# Editing a minibinder against a bacterial DUF4375 domain-containing protein

Target sequence: MKSSSYEQRKTALIEEITAAFDGVSRQEGVTLHEATVIDNYGSLEERALARTQDTEDKWQNVPDRDIRFTNAVLSFLDPKGFHYYIPAYVVWYLRNIDNEDPEFWSNTFSSVIFHLSAGVHDDVGEYYLSKFKLFTLEQAKAIAHFLVFEAEREDAAQIAYKQQWRKSMSKEGFSPEELDDAWPEGEKFRIERGLPENDARRALERYWGQFL

Starting binder: MRVRELFDLANKVKRNPGLSRKELEELEEELEEIVEEIEEYLEKEDFSEGAKLIARELIKRSRNVFKERFRRFKR

All structures and binding outcomes here are computed predictions, not laboratory measurements.

## Lysine 74 to proline

Does the lysine 74 to proline mutant retain, exceed or fall short of the starting binder's predicted binding?

Result: It exceeds it and becomes the parent, the design that receives the next edits. In the binder's terminal loop, Lys74 rests against the target's Ala182. Pro74 keeps that contact and adds target Phe174 and Glu178. A compact, nonpolar ring probably suits this partly hydrophobic patch better than a flexible, charged chain.

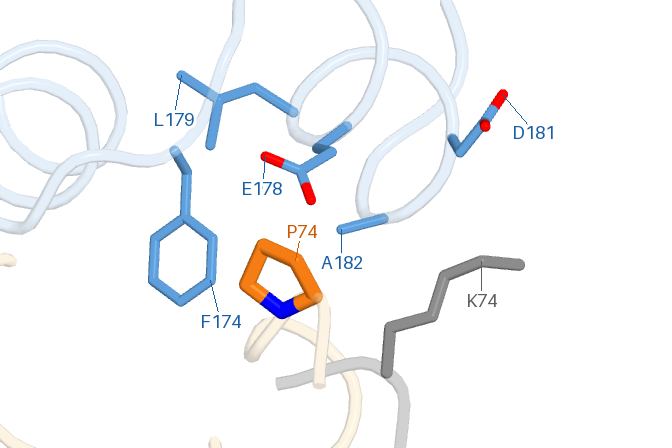
Lysine 74 to proline, with the old side chain gray, the new one orange and target residues, including Phe174, Glu178 and Ala182, blue. The close-ups each come from a single predicted structure, whose polar contacts are dashed; the text follows the consensus of the predictions, so the two can differ.

## Proline 17 to valine and arginine 69 to asparagine

What is the likely effect of changing proline 17 to valine and arginine 69 to asparagine?

Result: Likely a large loss in binding, so the parent stays. In the loop after helix 1, Val17 keeps proline's contacts with target Tyr161, Gln164 and Trp165. Position 69, in helix 3, only grazes the target with either side chain. Elsewhere, binder Phe7 and Asn11 lose contacts with target Ser110. Losing proline's rigidity might unsettle helix 1, but neither edit is tested alone.

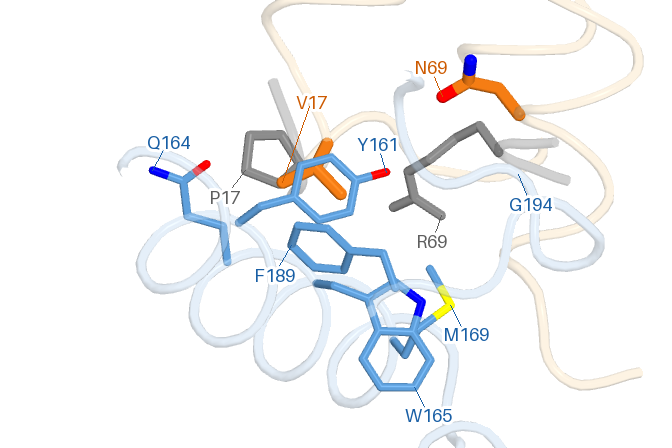
Proline 17 to valine and arginine 69 to asparagine, with target Tyr161, Gln164 and Trp165.

## Asparagine 16 to serine and proline 74 to arginine

After changing asparagine 16 to serine and proline 74 to arginine, is the binder predicted to attach better?

Result: No, it attaches less well in the model, and both edits are dropped. Loop residue Asn16 brushes target Tyr161, while Ser16 has no lasting contact. Arg74 gives up target Glu178 and Ala182 and only skims Phe174. That retreat is a plausible cause, though serine may contribute.

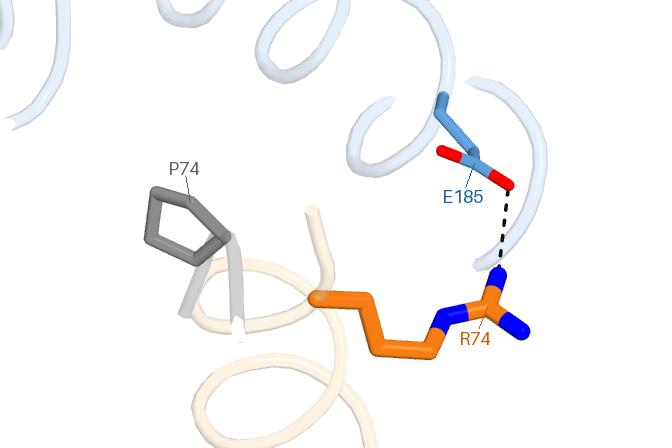
Proline 74 to arginine near target Glu185, with the old binder laid onto the new pose.

## Isoleucine 54 to aspartate

Is the isoleucine 54 to aspartate mutant expected to hold onto the target as well as the parent?

Result: Yes, and even better, making it the new parent. In helix 3, Ile54 lies against target Ser75, His115, Tyr127 and Tyr128. Asp54 forms hydrogen bonds with Ser75, His115 and Tyr128. Placing a charge in an interface costs it contact with water, but these hydroxyl and imidazole groups appear to repay the cost.

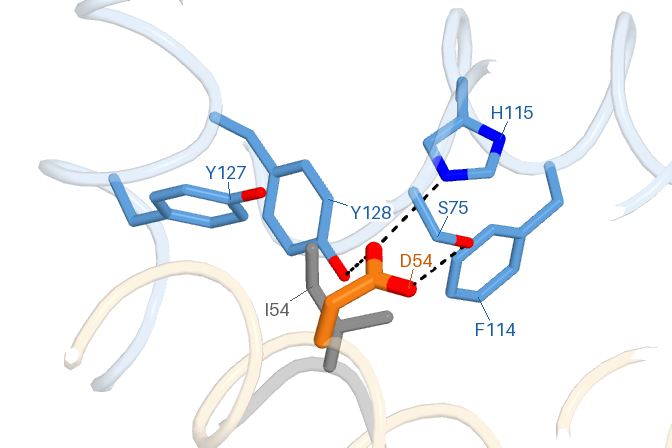
Isoleucine 54 to aspartate, with target Ser75, His115, Tyr127 and Tyr128.

## Leucine 53 to lysine

Does the leucine 53 to lysine mutant retain, exceed or fall short of the parent's predicted binding?

Result: It falls far short and is set aside. Both side chains reach from helix 3 to target Tyr127, while elsewhere the mutant loses binder Arg15's contact with target Trp105. Leucine may cover the aromatic ring better, although the contacts do not explain so large a drop.

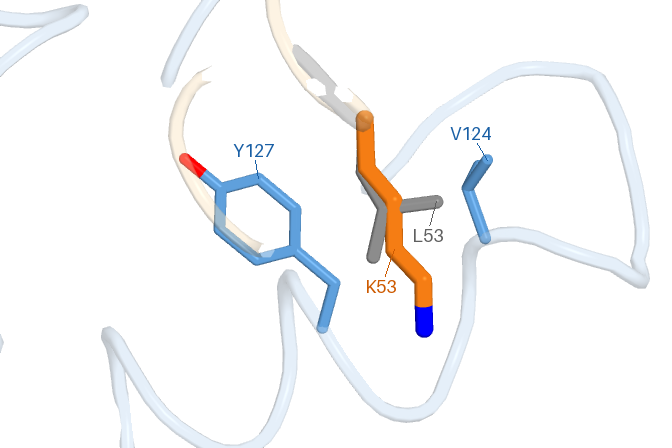
Leucine 53 to lysine, with target Val124 and Tyr127.

## Arginine 69 to aspartate and proline 74 to serine

What is the likely effect of changing arginine 69 to aspartate and proline 74 to serine?

Result: Likely a large loss in binding, so neither edit is kept. Position 69 remains marginal, brushing target Tyr161. Small, polar Ser74 leaves the target's Phe174, Glu178 and Ala182 patch altogether. This fits a preference for proline, but both mutants that replace Arg69 also fare badly, so the cause is uncertain.

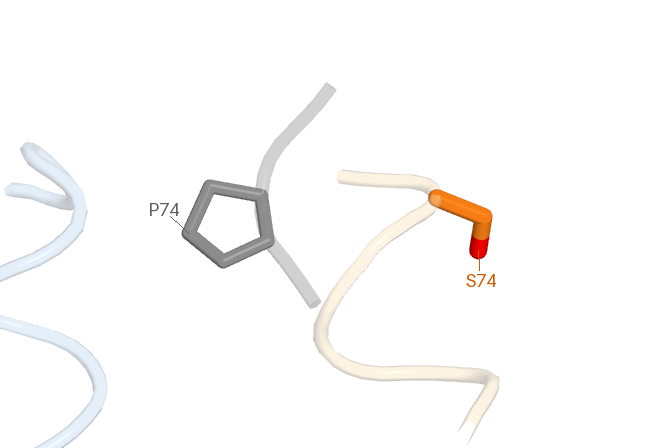
Proline 74 to serine, with the old binder laid onto the new pose and no target residue close enough to draw.

## Valine 3 to methionine and phenylalanine 47 to leucine

After changing valine 3 to methionine and phenylalanine 47 to leucine, is the binder predicted to attach better?

Result: No, it attaches far less well in the model, and the parent stands. In helix 1, Val3 sits against target Ala72, whereas Met3 only skims Ser75. In the loop before helix 3, Phe47 spans target Ile38, Tyr41 and Phe76, but Leu47 reaches only Tyr41. Both edits thin out the nonpolar contact, so either could be responsible.

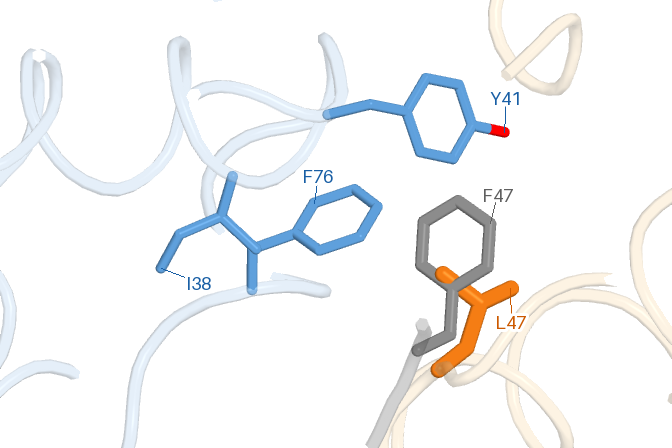
Phenylalanine 47 to leucine, with target Ile38, Tyr41 and Phe76.

## Methionine 1 to alanine and phenylalanine 47 to serine

With methionine 1 changed to alanine and phenylalanine 47 to serine, is the mutant expected to hold on as well as before?

Result: No, its predicted hold is much weaker, and it is discarded. At the binder's N-terminus, Ala1 keeps the backbone hydrogen bonding to target Asp39 but loses methionine's contact with Phe76. Ser47 makes no steady contact at all. Together, the smaller side chains probably leave the target's hydrophobic patch poorly covered.

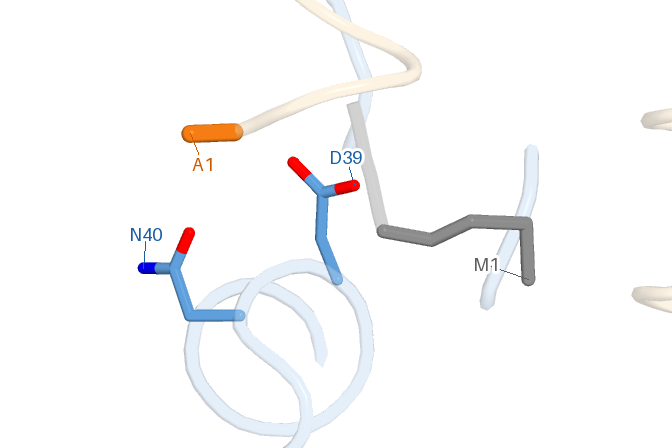
Methionine 1 to alanine near target Asp39 and Asn40, with the old binder laid onto the new pose.

## Proline 74 to arginine

Does the proline 74 to arginine mutant retain, exceed or fall short of the parent's predicted binding?

Result: It falls far short, and Pro74 stays. The model cannot place this mutant reliably, so its contacts are unknown. With the edit now isolated, the result supports the inference that a long, charged chain is a poor substitute for proline beside target Phe174 and Ala182.

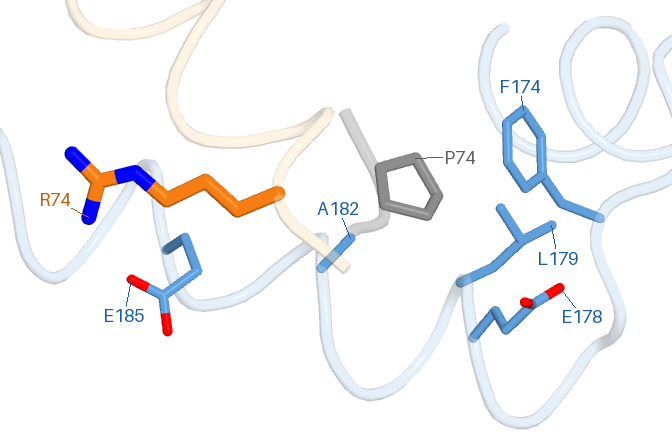
Proline 74 to arginine near target Phe174, Glu178 and Ala182, with the mutant laid onto the parent's pose.

## Phenylalanine 7 to isoleucine and arginine 71 to glutamate

What is the likely effect of changing phenylalanine 7 to isoleucine and arginine 71 to glutamate?

Result: Likely no real change in binding, and the parent is kept. In helix 1, Phe7 meets target Asn107, Ser110, Ser111 and Phe114, while Ile7 meets Asn71 instead. In helix 3, Glu71 loses arginine's salt bridges to target Glu185 and Glu192 and puts like charges together. New hydrogen bonds from binder Asp8 to target Asn71 and Asn107 may compensate, but the contacts do not fully explain the tolerance.

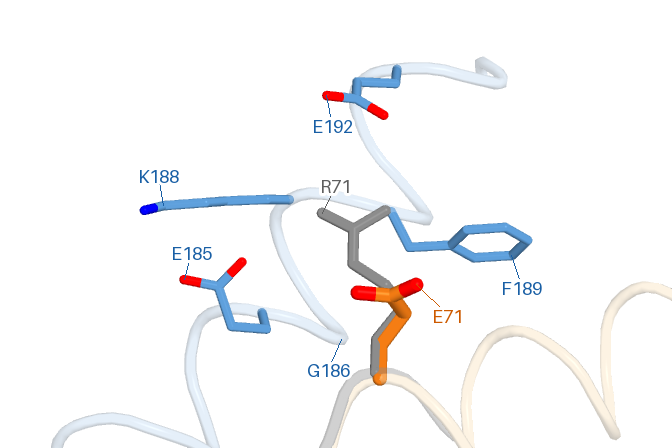
Arginine 71 to glutamate, with target Glu185, Phe189 and Glu192.

## Lysine 60 to asparagine and phenylalanine 73 to glutamine

After changing lysine 60 to asparagine and phenylalanine 73 to glutamine, is the binder predicted to attach better?

Result: No, about as before, so the parent remains. In helix 3, Asn60 loses lysine's faint contact with target Asp122. In the terminal loop, Gln73 only brushes target Met169, where Phe73 rested. Neighboring Pro74 picks up target Trp165 and Met169, perhaps making up the difference.

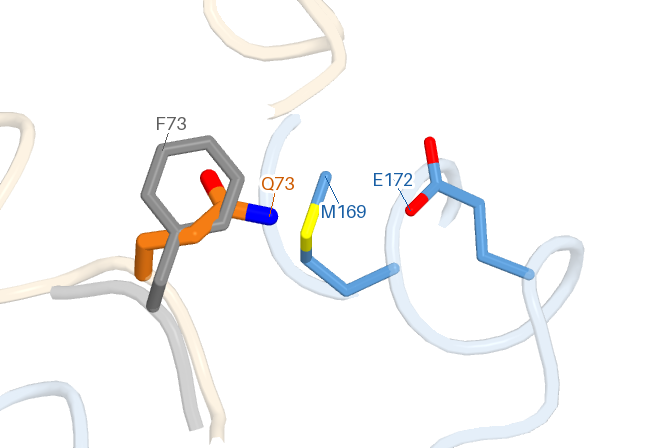
Phenylalanine 73 to glutamine, with target Met169 and Glu172.

## Valine 13 to aspartate and arginine 15 to glutamine

With valine 13 changed to aspartate and arginine 15 to glutamine, is the mutant expected to hold on as well as before?

Result: No, its predicted hold is much weaker, and both helix 1 edits are dropped. Asp13 turns valine's light touch on target Tyr161 into a hydrogen bond, and Gln15 still meets target Trp105. However, binder Asp54 loses its hydrogen bond to target His115. That may matter, as may removing arginine's positive charge from an aromatic ring.

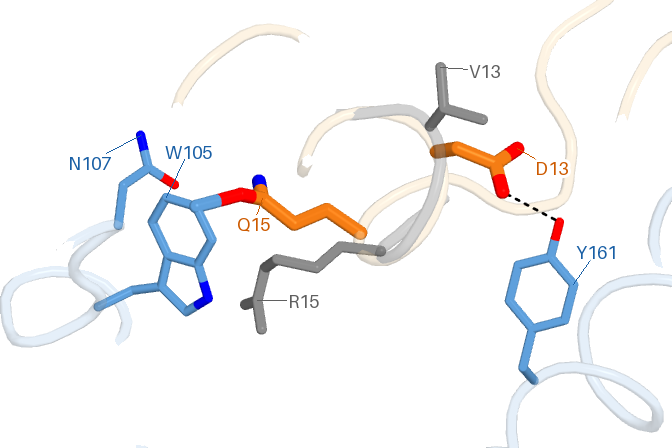
Valine 13 to aspartate and arginine 15 to glutamine, with target Trp105, Asn107 and Tyr161.

## Valine 3 to leucine and tyrosine 41 to histidine

With valine 3 changed to leucine and tyrosine 41 to histidine, does the mutant retain, exceed or fall short of the parent's predicted binding?

Result: It exceeds it and becomes the parent. Leu3 trades valine's contact with target Ala72 for one with Phe76. In helix 2, binder His41 lies against the target's own Tyr41, as the old tyrosine did. Leucine against an aromatic ring is a plausible source of the gain, but neither edit is isolated.

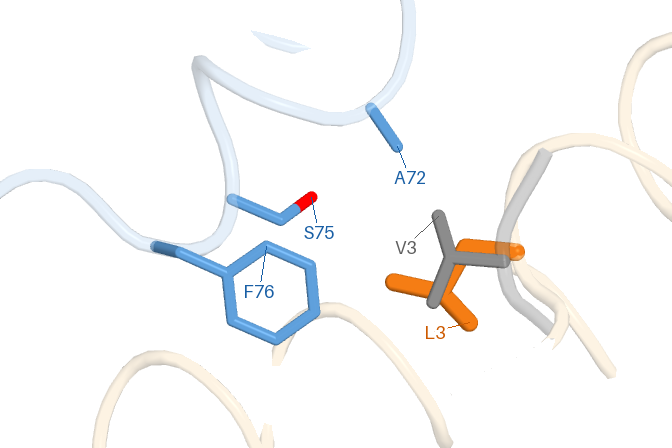
Valine 3 to leucine, with target Ala72, Ser75 and Phe76.

## Arginine 4 to serine

What is the likely effect of changing arginine 4 to serine?

Result: Likely no real change in binding, so Arg4 stays. Either side chain only grazes target Asn71, Ala72 and Asn107, suggesting that this helix 1 position contributes little.

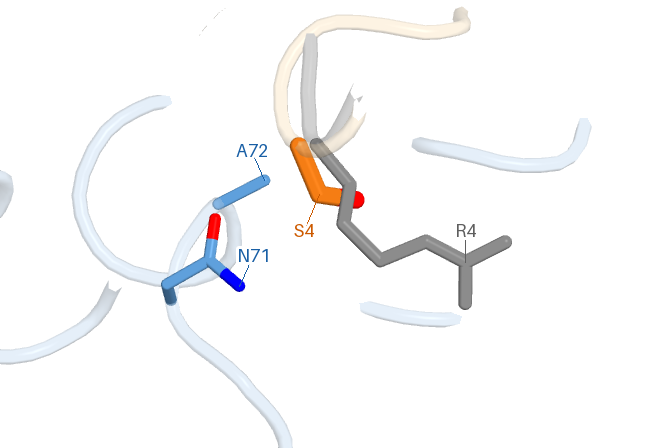
Arginine 4 to serine, with target Asn71 and Ala72.

## Arginine 4 to serine and asparagine 64 to tyrosine

After changing arginine 4 to serine and asparagine 64 to tyrosine, is the binder predicted to attach better?

Result: No, about as before, and the parent is kept. Ser4 now forms a hydrogen bond with target Asn71. In helix 3, Tyr64 keeps asparagine's contact with target Leu195 but loses Phe189. Since serine alone changes little, the larger ring seems tolerated without being useful.

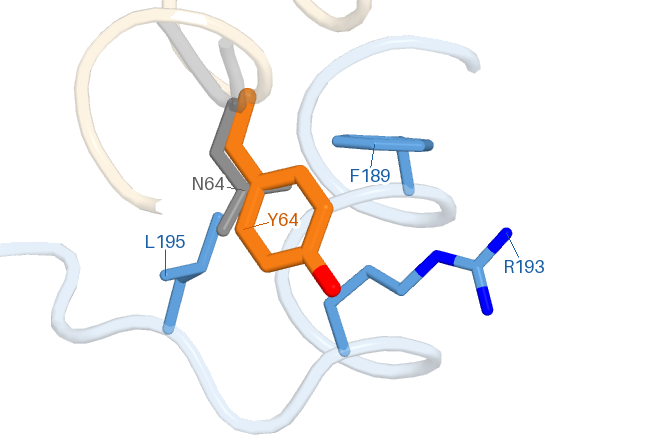
Asparagine 64 to tyrosine, with target Phe189, Arg193 and Leu195.

## Arginine 2 to lysine

Is the arginine 2 to lysine mutant expected to hold onto the target as well as the parent?

Result: No, it is predicted to hold on less well and is dropped. Near the N-terminus, Arg2 has no steady target contact, and Lys2 only brushes target Tyr41. Farther away, binder Asn64 and Lys67 lose target Phe189. The local contacts do not explain the cost of this conservative edit.

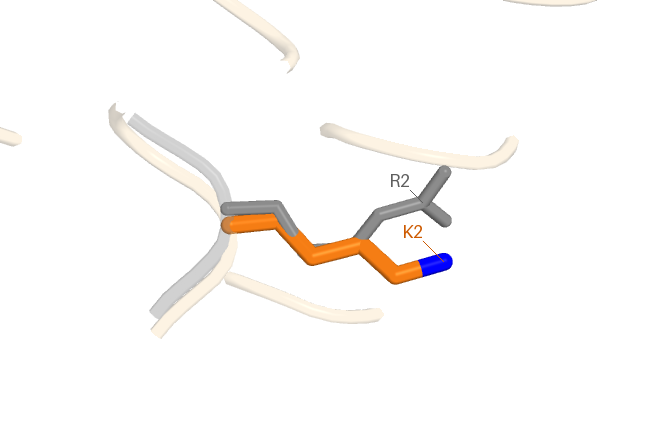
Arginine 2 to lysine, with no target residue close enough to draw.

## The best design

The best design carries lysine 74 to proline, isoleucine 54 to aspartate, valine 3 to leucine and tyrosine 41 to histidine. Its interface is modelled with confidence, and its predicted binding is far better than the starting binder's.

Final binder: MRLRELFDLANKVKRNPGLSRKELEELEEELEEIVEEIEEHLEKEDFSEGAKLDARELIKRSRNVFKERFRRFPR

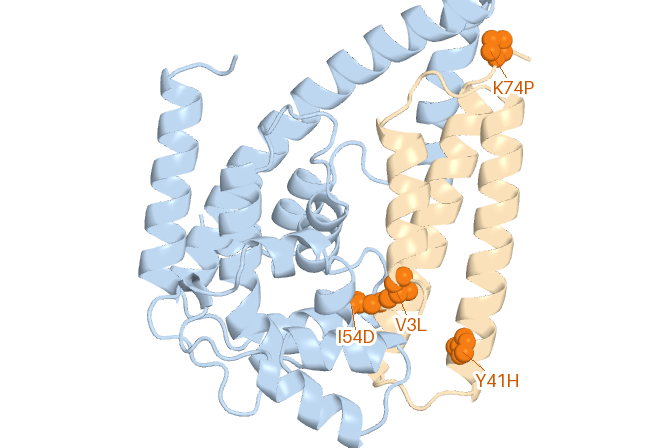
The whole final complex, with the target pale blue, the binder pale orange and side chains that differ from the start shown as orange spheres.

## What this target wants from a binder

Single edits give the clearest advice. The predictions favor aspartate at binder position 54, hydrogen bonded to target Ser75, His115 and Tyr128, and proline at 74, against target Phe174, Glu178 and Ala182. They also favor leucine over lysine at 53, beside target Tyr127, and arginine over lysine at 2.

Paired edits suggest keeping the target's Ile38, Tyr41 and Phe76 patch covered with sizable nonpolar side chains, here binder Met1, Leu3 and Phe47, with His41 alongside. The modelled interface also includes binder Asn11 bonded to target Asn107 and Ser110, and salt bridges from binder Arg61 to target Asp199 and binder Glu68 to target Arg190, though no edit tests these.

Binder positions 4, 7, 60, 64, 71 and 73 tolerate the replacements tried, mostly in pairs. The predictions argue against long, charged side chains at 53 and 74 and, less directly, against shrinking Phe47 or replacing Val13, Arg15, Pro17 or Arg69.